# A nanobody against the MIP18 family-like domain-containing protein

Target, MIP18 family-like domain-containing protein: MAFPTSEEILEKLKAIYDPEIPVNIVDLGLIYGVETDEENKKVIVTMTLTAPGCPLAQMIVQMVKETVSQMEGVEDVEVKVTFDPPWNINMISEEGKKILRMYGYDI

Starting nanobody (VHH), numbered sequentially along the chain: QLQLVESGGGLVQAGGSLRLSCTASGSAVSMGWFRQGPGKEREFVAYIYLLPDIIYYADSVKGRFTISRDNAKNTLYLQMNSLKSEDTAVYYCAAAVGLRSGSSVWGKGTRVTVSS

All structures and binding effects here were inferred by computation, and none was measured.

## The target's Leu56 helix and Tyr17 loop

The first mutant combined p.Pro52Val and p.Ser104Glu in the binder, and predicted binding improved. Ser104 had rested against target Leu56, whereas the longer Glu104 also reached target Cys54 and hydrogen-bonded to the Leu56 backbone. Val52 only grazed target Tyr103, where Pro52 had made no lasting contact. Neither change was tested alone, and both entered the running best.

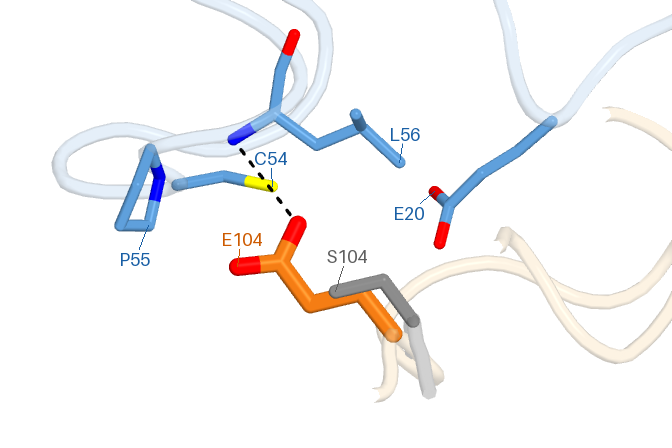
The change p.Ser104Glu, with the old side chain gray, the new one orange, and target Glu20, Cys54, Pro55 and Leu56 blue. The close-ups each come from a single predicted structure, whose polar contacts are dashed; only those that persist from model to model count as bonds in the text.

The mutant p.Tyr56Leu scored below the running best. Leucine still lay against target Met63 but lost the tyrosine's hydrogen bond to the backbone of target Tyr17, and binder Ser103 lost its bond to target Glu20. A shorter, purely hydrophobic side chain apparently could not bridge helix and loop.

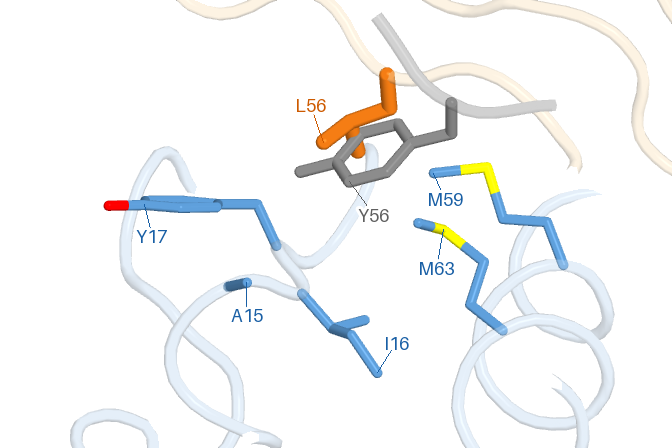
The change p.Tyr56Leu beside target Ala15, Ile16, Tyr17, Met59 and Met63.

Together, p.Tyr47Arg and p.Tyr49Phe were predicted to impair binding severely. Binder Tyr47 had covered target Pro19, Leu56 and Met59, and binder Tyr49 had lain along target Tyr17, Asp18 and Pro19. The mutant could not be placed reliably. Burying a charge in a hydrophobic patch may have been costly, but so may losing the hydroxyl at 49.

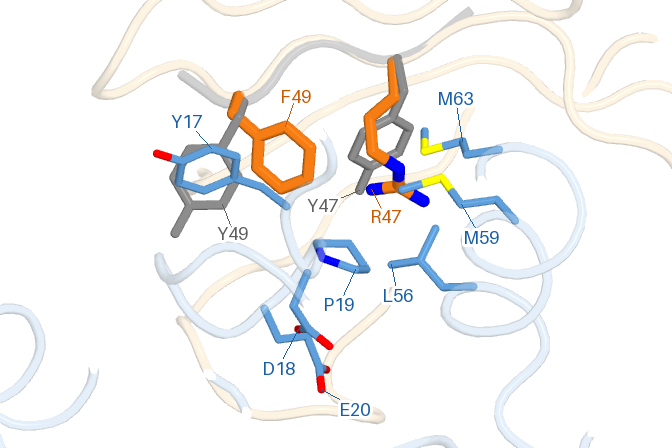
The changes p.Tyr47Arg and p.Tyr49Phe, overlaid on the earlier pose near target Tyr17, Pro19, Leu56 and Met59.

With p.Tyr49Asp alone, predicted binding was greatly reduced, and no dependable complex emerged. The change removed the ring that had lined target Tyr17 through Pro19. It would also have put a negative charge near target Asp18 and Glu20, a plausible source of repulsion.

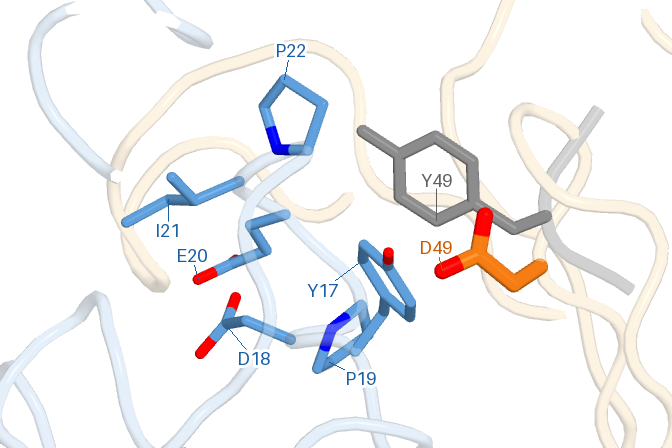
The change p.Tyr49Asp at the target loop from Tyr17 to Pro22.

A mutant carrying p.Ala94Asp and p.Ala96Gly was far less likely to bind, by the model. Binder Ala94 had brushed target Leu56 and Ala96 had sat against target Glu20, but their replacements could not be located with confidence. A partly buried carboxylate or a more flexible backbone could each have been responsible.

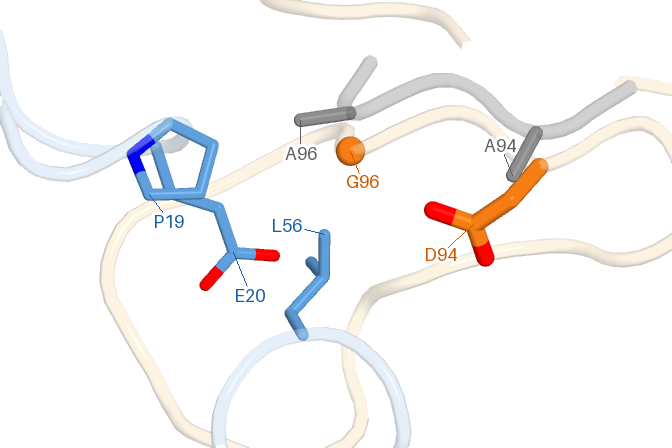
The changes p.Ala94Asp and p.Ala96Gly near target Pro19, Glu20 and Leu56.

## The target's Pro19 loop and Tyr105 patch

The pair p.Tyr49Asn and p.Leu99Phe scored far below the running best. Binder Tyr49 had lined the target's Pro19 loop, while Leu99 had met target Pro22 and Tyr105, with a backbone hydrogen bond to the latter. Asparagine offered less surface and phenylalanine needed more room, but without a trustworthy structure the cause stayed open.

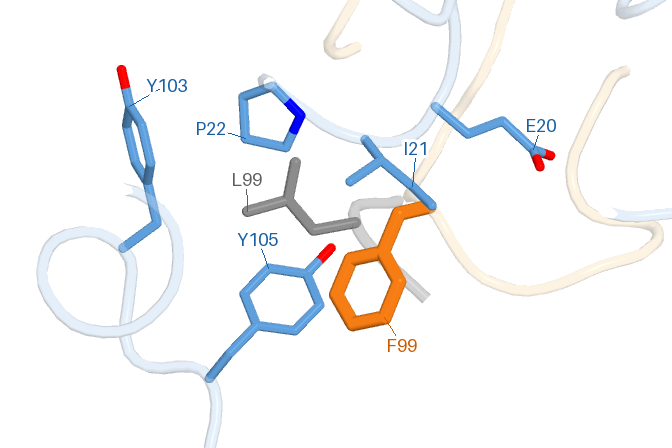
The change p.Leu99Phe, overlaid on the earlier pose beside target Pro22, Tyr103 and Tyr105.

The single change p.Arg100Phe was predicted to improve binding and was carried forward. Arginine had only skimmed target Tyr105, whereas phenylalanine nestled against target Ile21, Leu100 and Tyr105. This largely nonpolar patch probably suited an aromatic ring better than a flexible, charged chain.

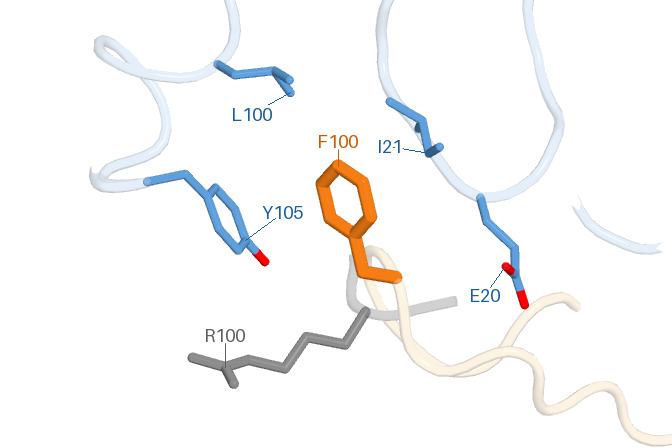
The change p.Arg100Phe among target Glu20, Ile21, Leu100 and Tyr105.

Combining p.Tyr49Leu with p.Tyr56Phe sharply reduced predicted binding and left the binder's placement uncertain. In the running best, binder Tyr49 and Tyr56 had hydrogen-bonded to the backbones of target Tyr17 and Ala15, respectively. Neither new side chain could form such a bond, suggesting that this stretch of backbone favored polar partners.

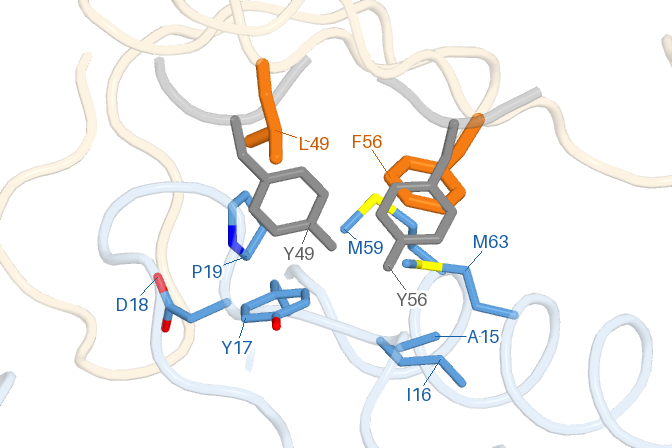
The changes p.Tyr49Leu and p.Tyr56Phe near target Ala15 through Pro19, Met59 and Met63.

The mutant with p.Ile54Val and p.Leu99Ile scored above the running best and replaced it. Binder Val54 kept the contact with target Tyr17. Binder Ile99 retained target Pro22 and Tyr105 and added Tyr103, while binder Ala96 picked up target Pro19. Isoleucine's branching may have fitted better between the tyrosines, though this mutant did not separate the changes.

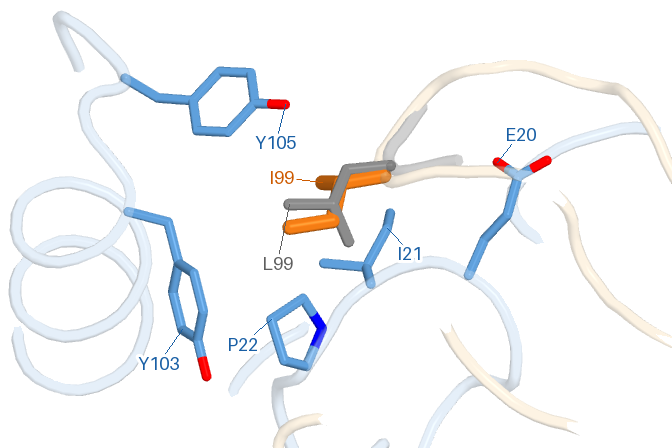
The change p.Leu99Ile beside target Pro22, Tyr103 and Tyr105.

Predicted binding fell steeply with p.Ile99Leu and p.Glu104Gly. Binder Leu99 no longer reached target Tyr103, and Gly104, lacking a side chain, scarcely met target Leu56. Binder Val54 also parted from target Tyr17, and binder Phe100 from target Tyr105, which suggested a loosening beyond the changed sites.

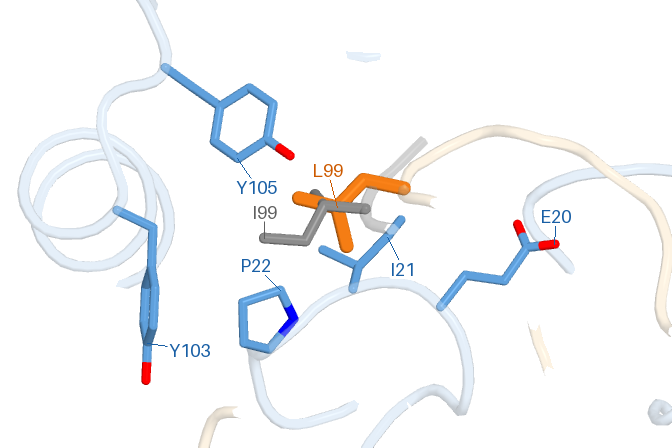
The change p.Ile99Leu near target Ile21, Pro22, Tyr103 and Tyr105.

## Around target Asp18 and Glu20

The changes p.Tyr47Leu, p.Tyr49Gln and p.Ser103Glu made the nanobody more likely to bind, by the model, and all were kept. Binder Gln49 hydrogen-bonded to the backbone of target Asp18 instead of Tyr17 and stayed against Pro19, giving up the tyrosine's wider packing. Binder Tyr56 gained a bond to the target Tyr17 backbone and contact with target Met59. However, Leu47 touched the target only lightly, Glu103 lost the backbone bond to target Glu20, and binder Phe34, Phe44 and Ala96 also shed contacts. The contacts therefore did not fully explain the gain.

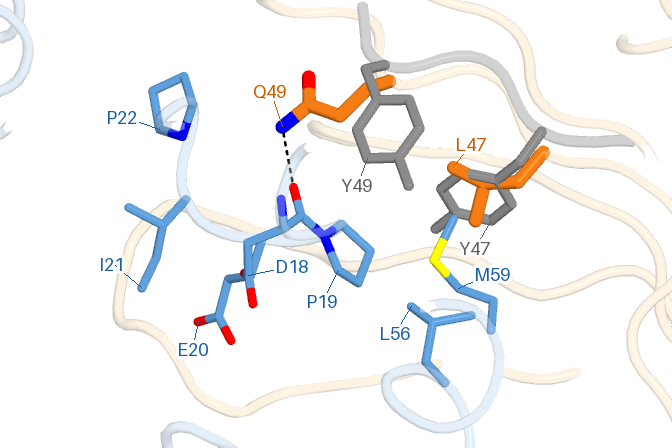
The changes p.Tyr47Leu and p.Tyr49Gln near target Asp18, Pro19, Leu56 and Met59.

Introducing p.Gln49Lys and p.Ala94Asp was predicted to impair binding heavily. No reliable arrangement was found for this mutant. Lysine may have disrupted glutamine's bond to the target Asp18 backbone, and aspartate would again have brought charge near target Leu56, so either could have contributed.

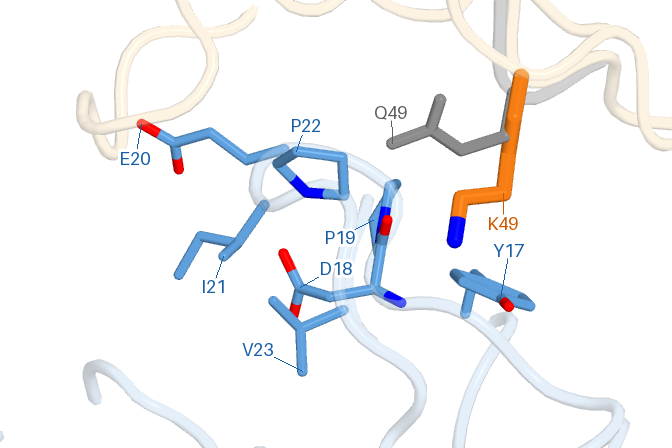
The change p.Gln49Lys, overlaid on the earlier pose along target Tyr17 through Val23.

The mutant bearing p.Leu51Phe, p.Gly102Lys and p.Glu104Phe scored below the running best. Binder Phe51 preserved the contacts with target Pro22 and Tyr103, and Lys102 kept the backbone bond to target Glu20. Binder Phe104 spread onto target Glu20 and Pro55 but lost the hydrogen bond to the target Leu56 backbone. The extra packing may not have repaid that loss, although the other changes could also have mattered.

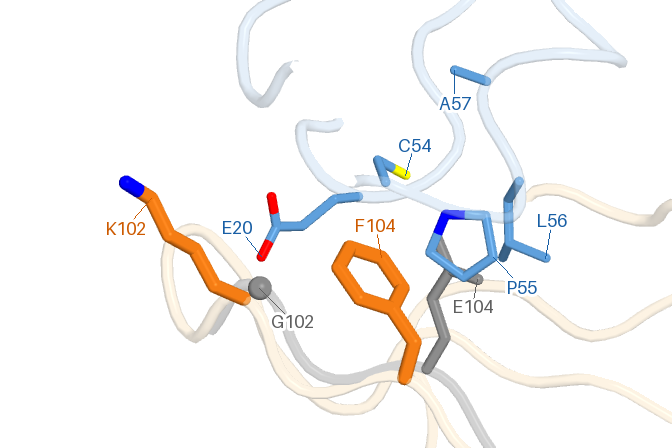
The changes p.Gly102Lys and p.Glu104Phe beside target Glu20 and Cys54 through Ala57.

Tried on the newer running best, p.Ile99Leu with p.Glu104Gly reduced predicted binding, though less steeply than before. Binder Leu99 lost target Tyr103 and the backbone bond to target Tyr105. Binder Gly104 gave up the bond to the target Leu56 backbone and only skirted that helix. Meanwhile, binder Phe100 exchanged target Leu100 for Trp87. Both backgrounds thus favored Ile99 and Glu104 as a pair.

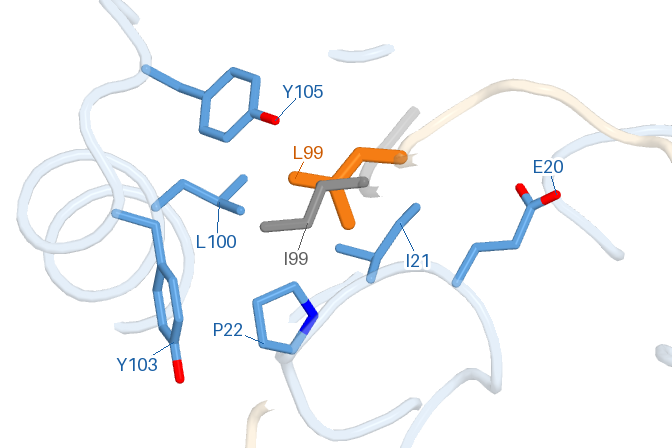
The change p.Ile99Leu among target Ile21, Pro22, Leu100, Tyr103 and Tyr105.

With p.Ser30Phe and p.Gly102Asn, the model judged binding much less likely. Binder Phe30 covered target Pro19, Glu20 and Leu56 but forfeited serine's bond to the Pro19 backbone. Binder Asn102 lost glycine's backbone bond to target Glu20 and merely grazed target Ala51. Despite a new salt bridge from binder Lys62 to target Glu66, binder Phe44 left target Gln62 and Met63, hinting that added bulk had shifted the nanobody.

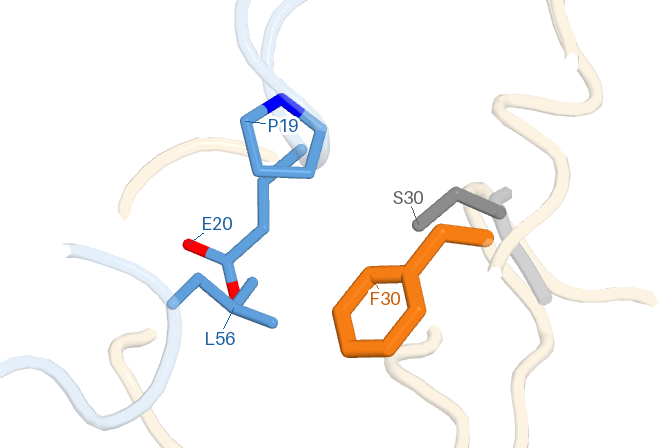
The change p.Ser30Phe beside target Pro19, Glu20 and Leu56.

On its own, p.Gln49Arg scored far below the running best. Arginine kept glutamine's contacts with target Asp18 and Pro19 and added a hydrogen bond to the target Ile21 backbone, so the contacts did not account for the result. One possibility was that accommodating a large, charged group cost more than the new bond returned.

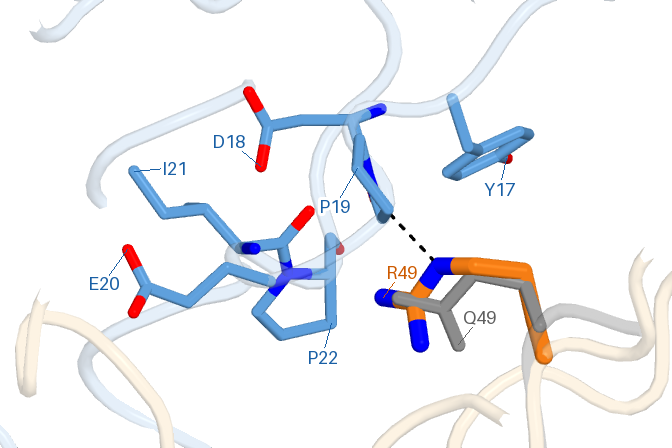
The change p.Gln49Arg along target Tyr17 through Pro22.

After p.Glu103Lys, predicted binding was essentially unchanged, and the running best kept Glu103. The glutamate had no persistent partner, and lysine only brushed target Glu20. Tolerance of a charge reversal suggested that this binder side chain mostly faced solvent.

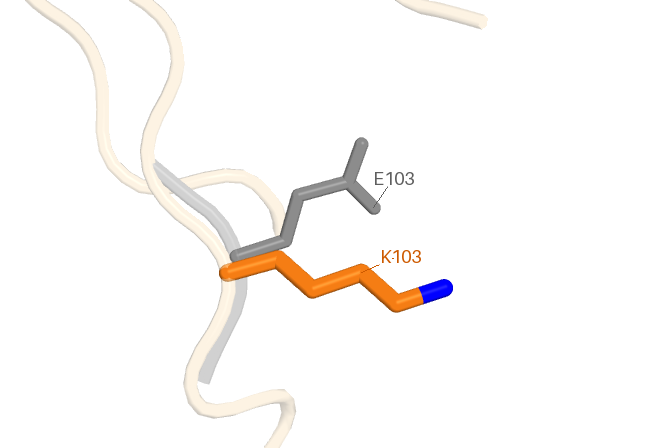
The change p.Glu103Lys, with no target residue near enough to be drawn.

The combination of p.Leu51Ala, p.Ile99Glu and p.Ser101His greatly reduced predicted binding. Binder Ala51 kept its backbone bond to target Tyr103 but lost leucine's packing there and on target Pro22. Binder Glu99 hardly met target Tyr105, where isoleucine had also engaged Ile21, Pro22 and Tyr103. The backbones of binder residues 100 and 101 lost their bonds to target Glu20. New contacts from binder Phe100 to target Trp87, Ile89 and Ile92 apparently could not compensate.

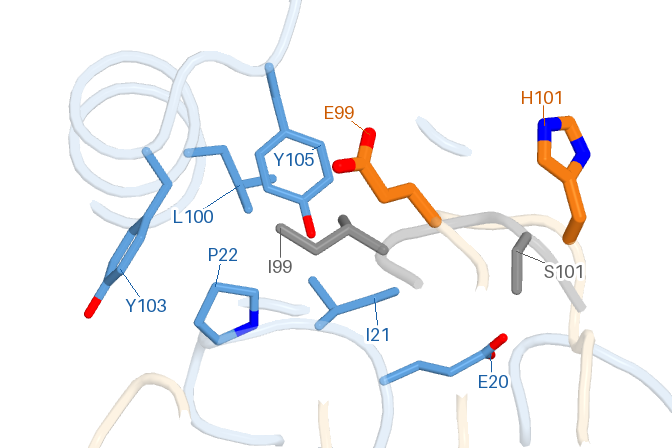
The changes p.Ile99Glu and p.Ser101His near target Glu20, Ile21, Pro22, Tyr103 and Tyr105.

## The whole interface

The best design carried p.Tyr47Leu, p.Tyr49Gln, p.Pro52Val, p.Ile54Val, p.Leu99Ile, p.Arg100Phe, p.Ser103Glu and p.Ser104Glu. It scored far above the starting nanobody, and its interface was predicted with confidence.

Final sequence: QLQLVESGGGLVQAGGSLRLSCTASGSAVSMGWFRQGPGKEREFVALIQLLVDVIYYADSVKGRFTISRDNAKNTLYLQMNSLKSEDTAVYYCAAAVGIFSGEEVWGKGTRVTVSS

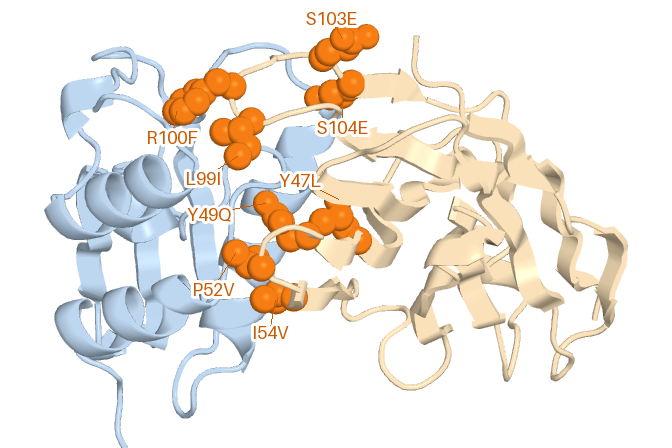
The final complex, with the target pale blue, the binder pale orange, and side chains that differ from the start as orange spheres.

The predictions favored hydrophobic side chains against target Ile21, Pro22, Leu100, Tyr103 and Tyr105, supplied by binder Leu51, Ile99 and Phe100. Of these, only Phe100 was supported by an isolated change. Binder Phe34, Phe44 and Trp106 covered the target helix from Pro55 to Met63 but were never varied.

Along the target's backbone, the model preferred side chains able to hydrogen-bond: binder Ser30 to target Pro19, Gln49 to target Asp18, Tyr56 to target Ala15 and Tyr17, and Glu104 to target Leu56. Glutamine at 49 was favored in the company of binder Leu47 and Glu103. The best design also held target Glu20 with the backbone of binder residues 100 to 102, while binder position 103 accepted either charge.

The clearest binder changes to avoid, by these predictions, were aspartate or arginine at 49 and leucine at 56. Combined mutants also cast doubt on charge at 47, 94 or 99, bulk at 30 or 102, and trimming of 51 or 104. Extra contacts alone were a poor guide to predicted binding, especially when they came at the expense of hydrogen bonds to the target's backbone.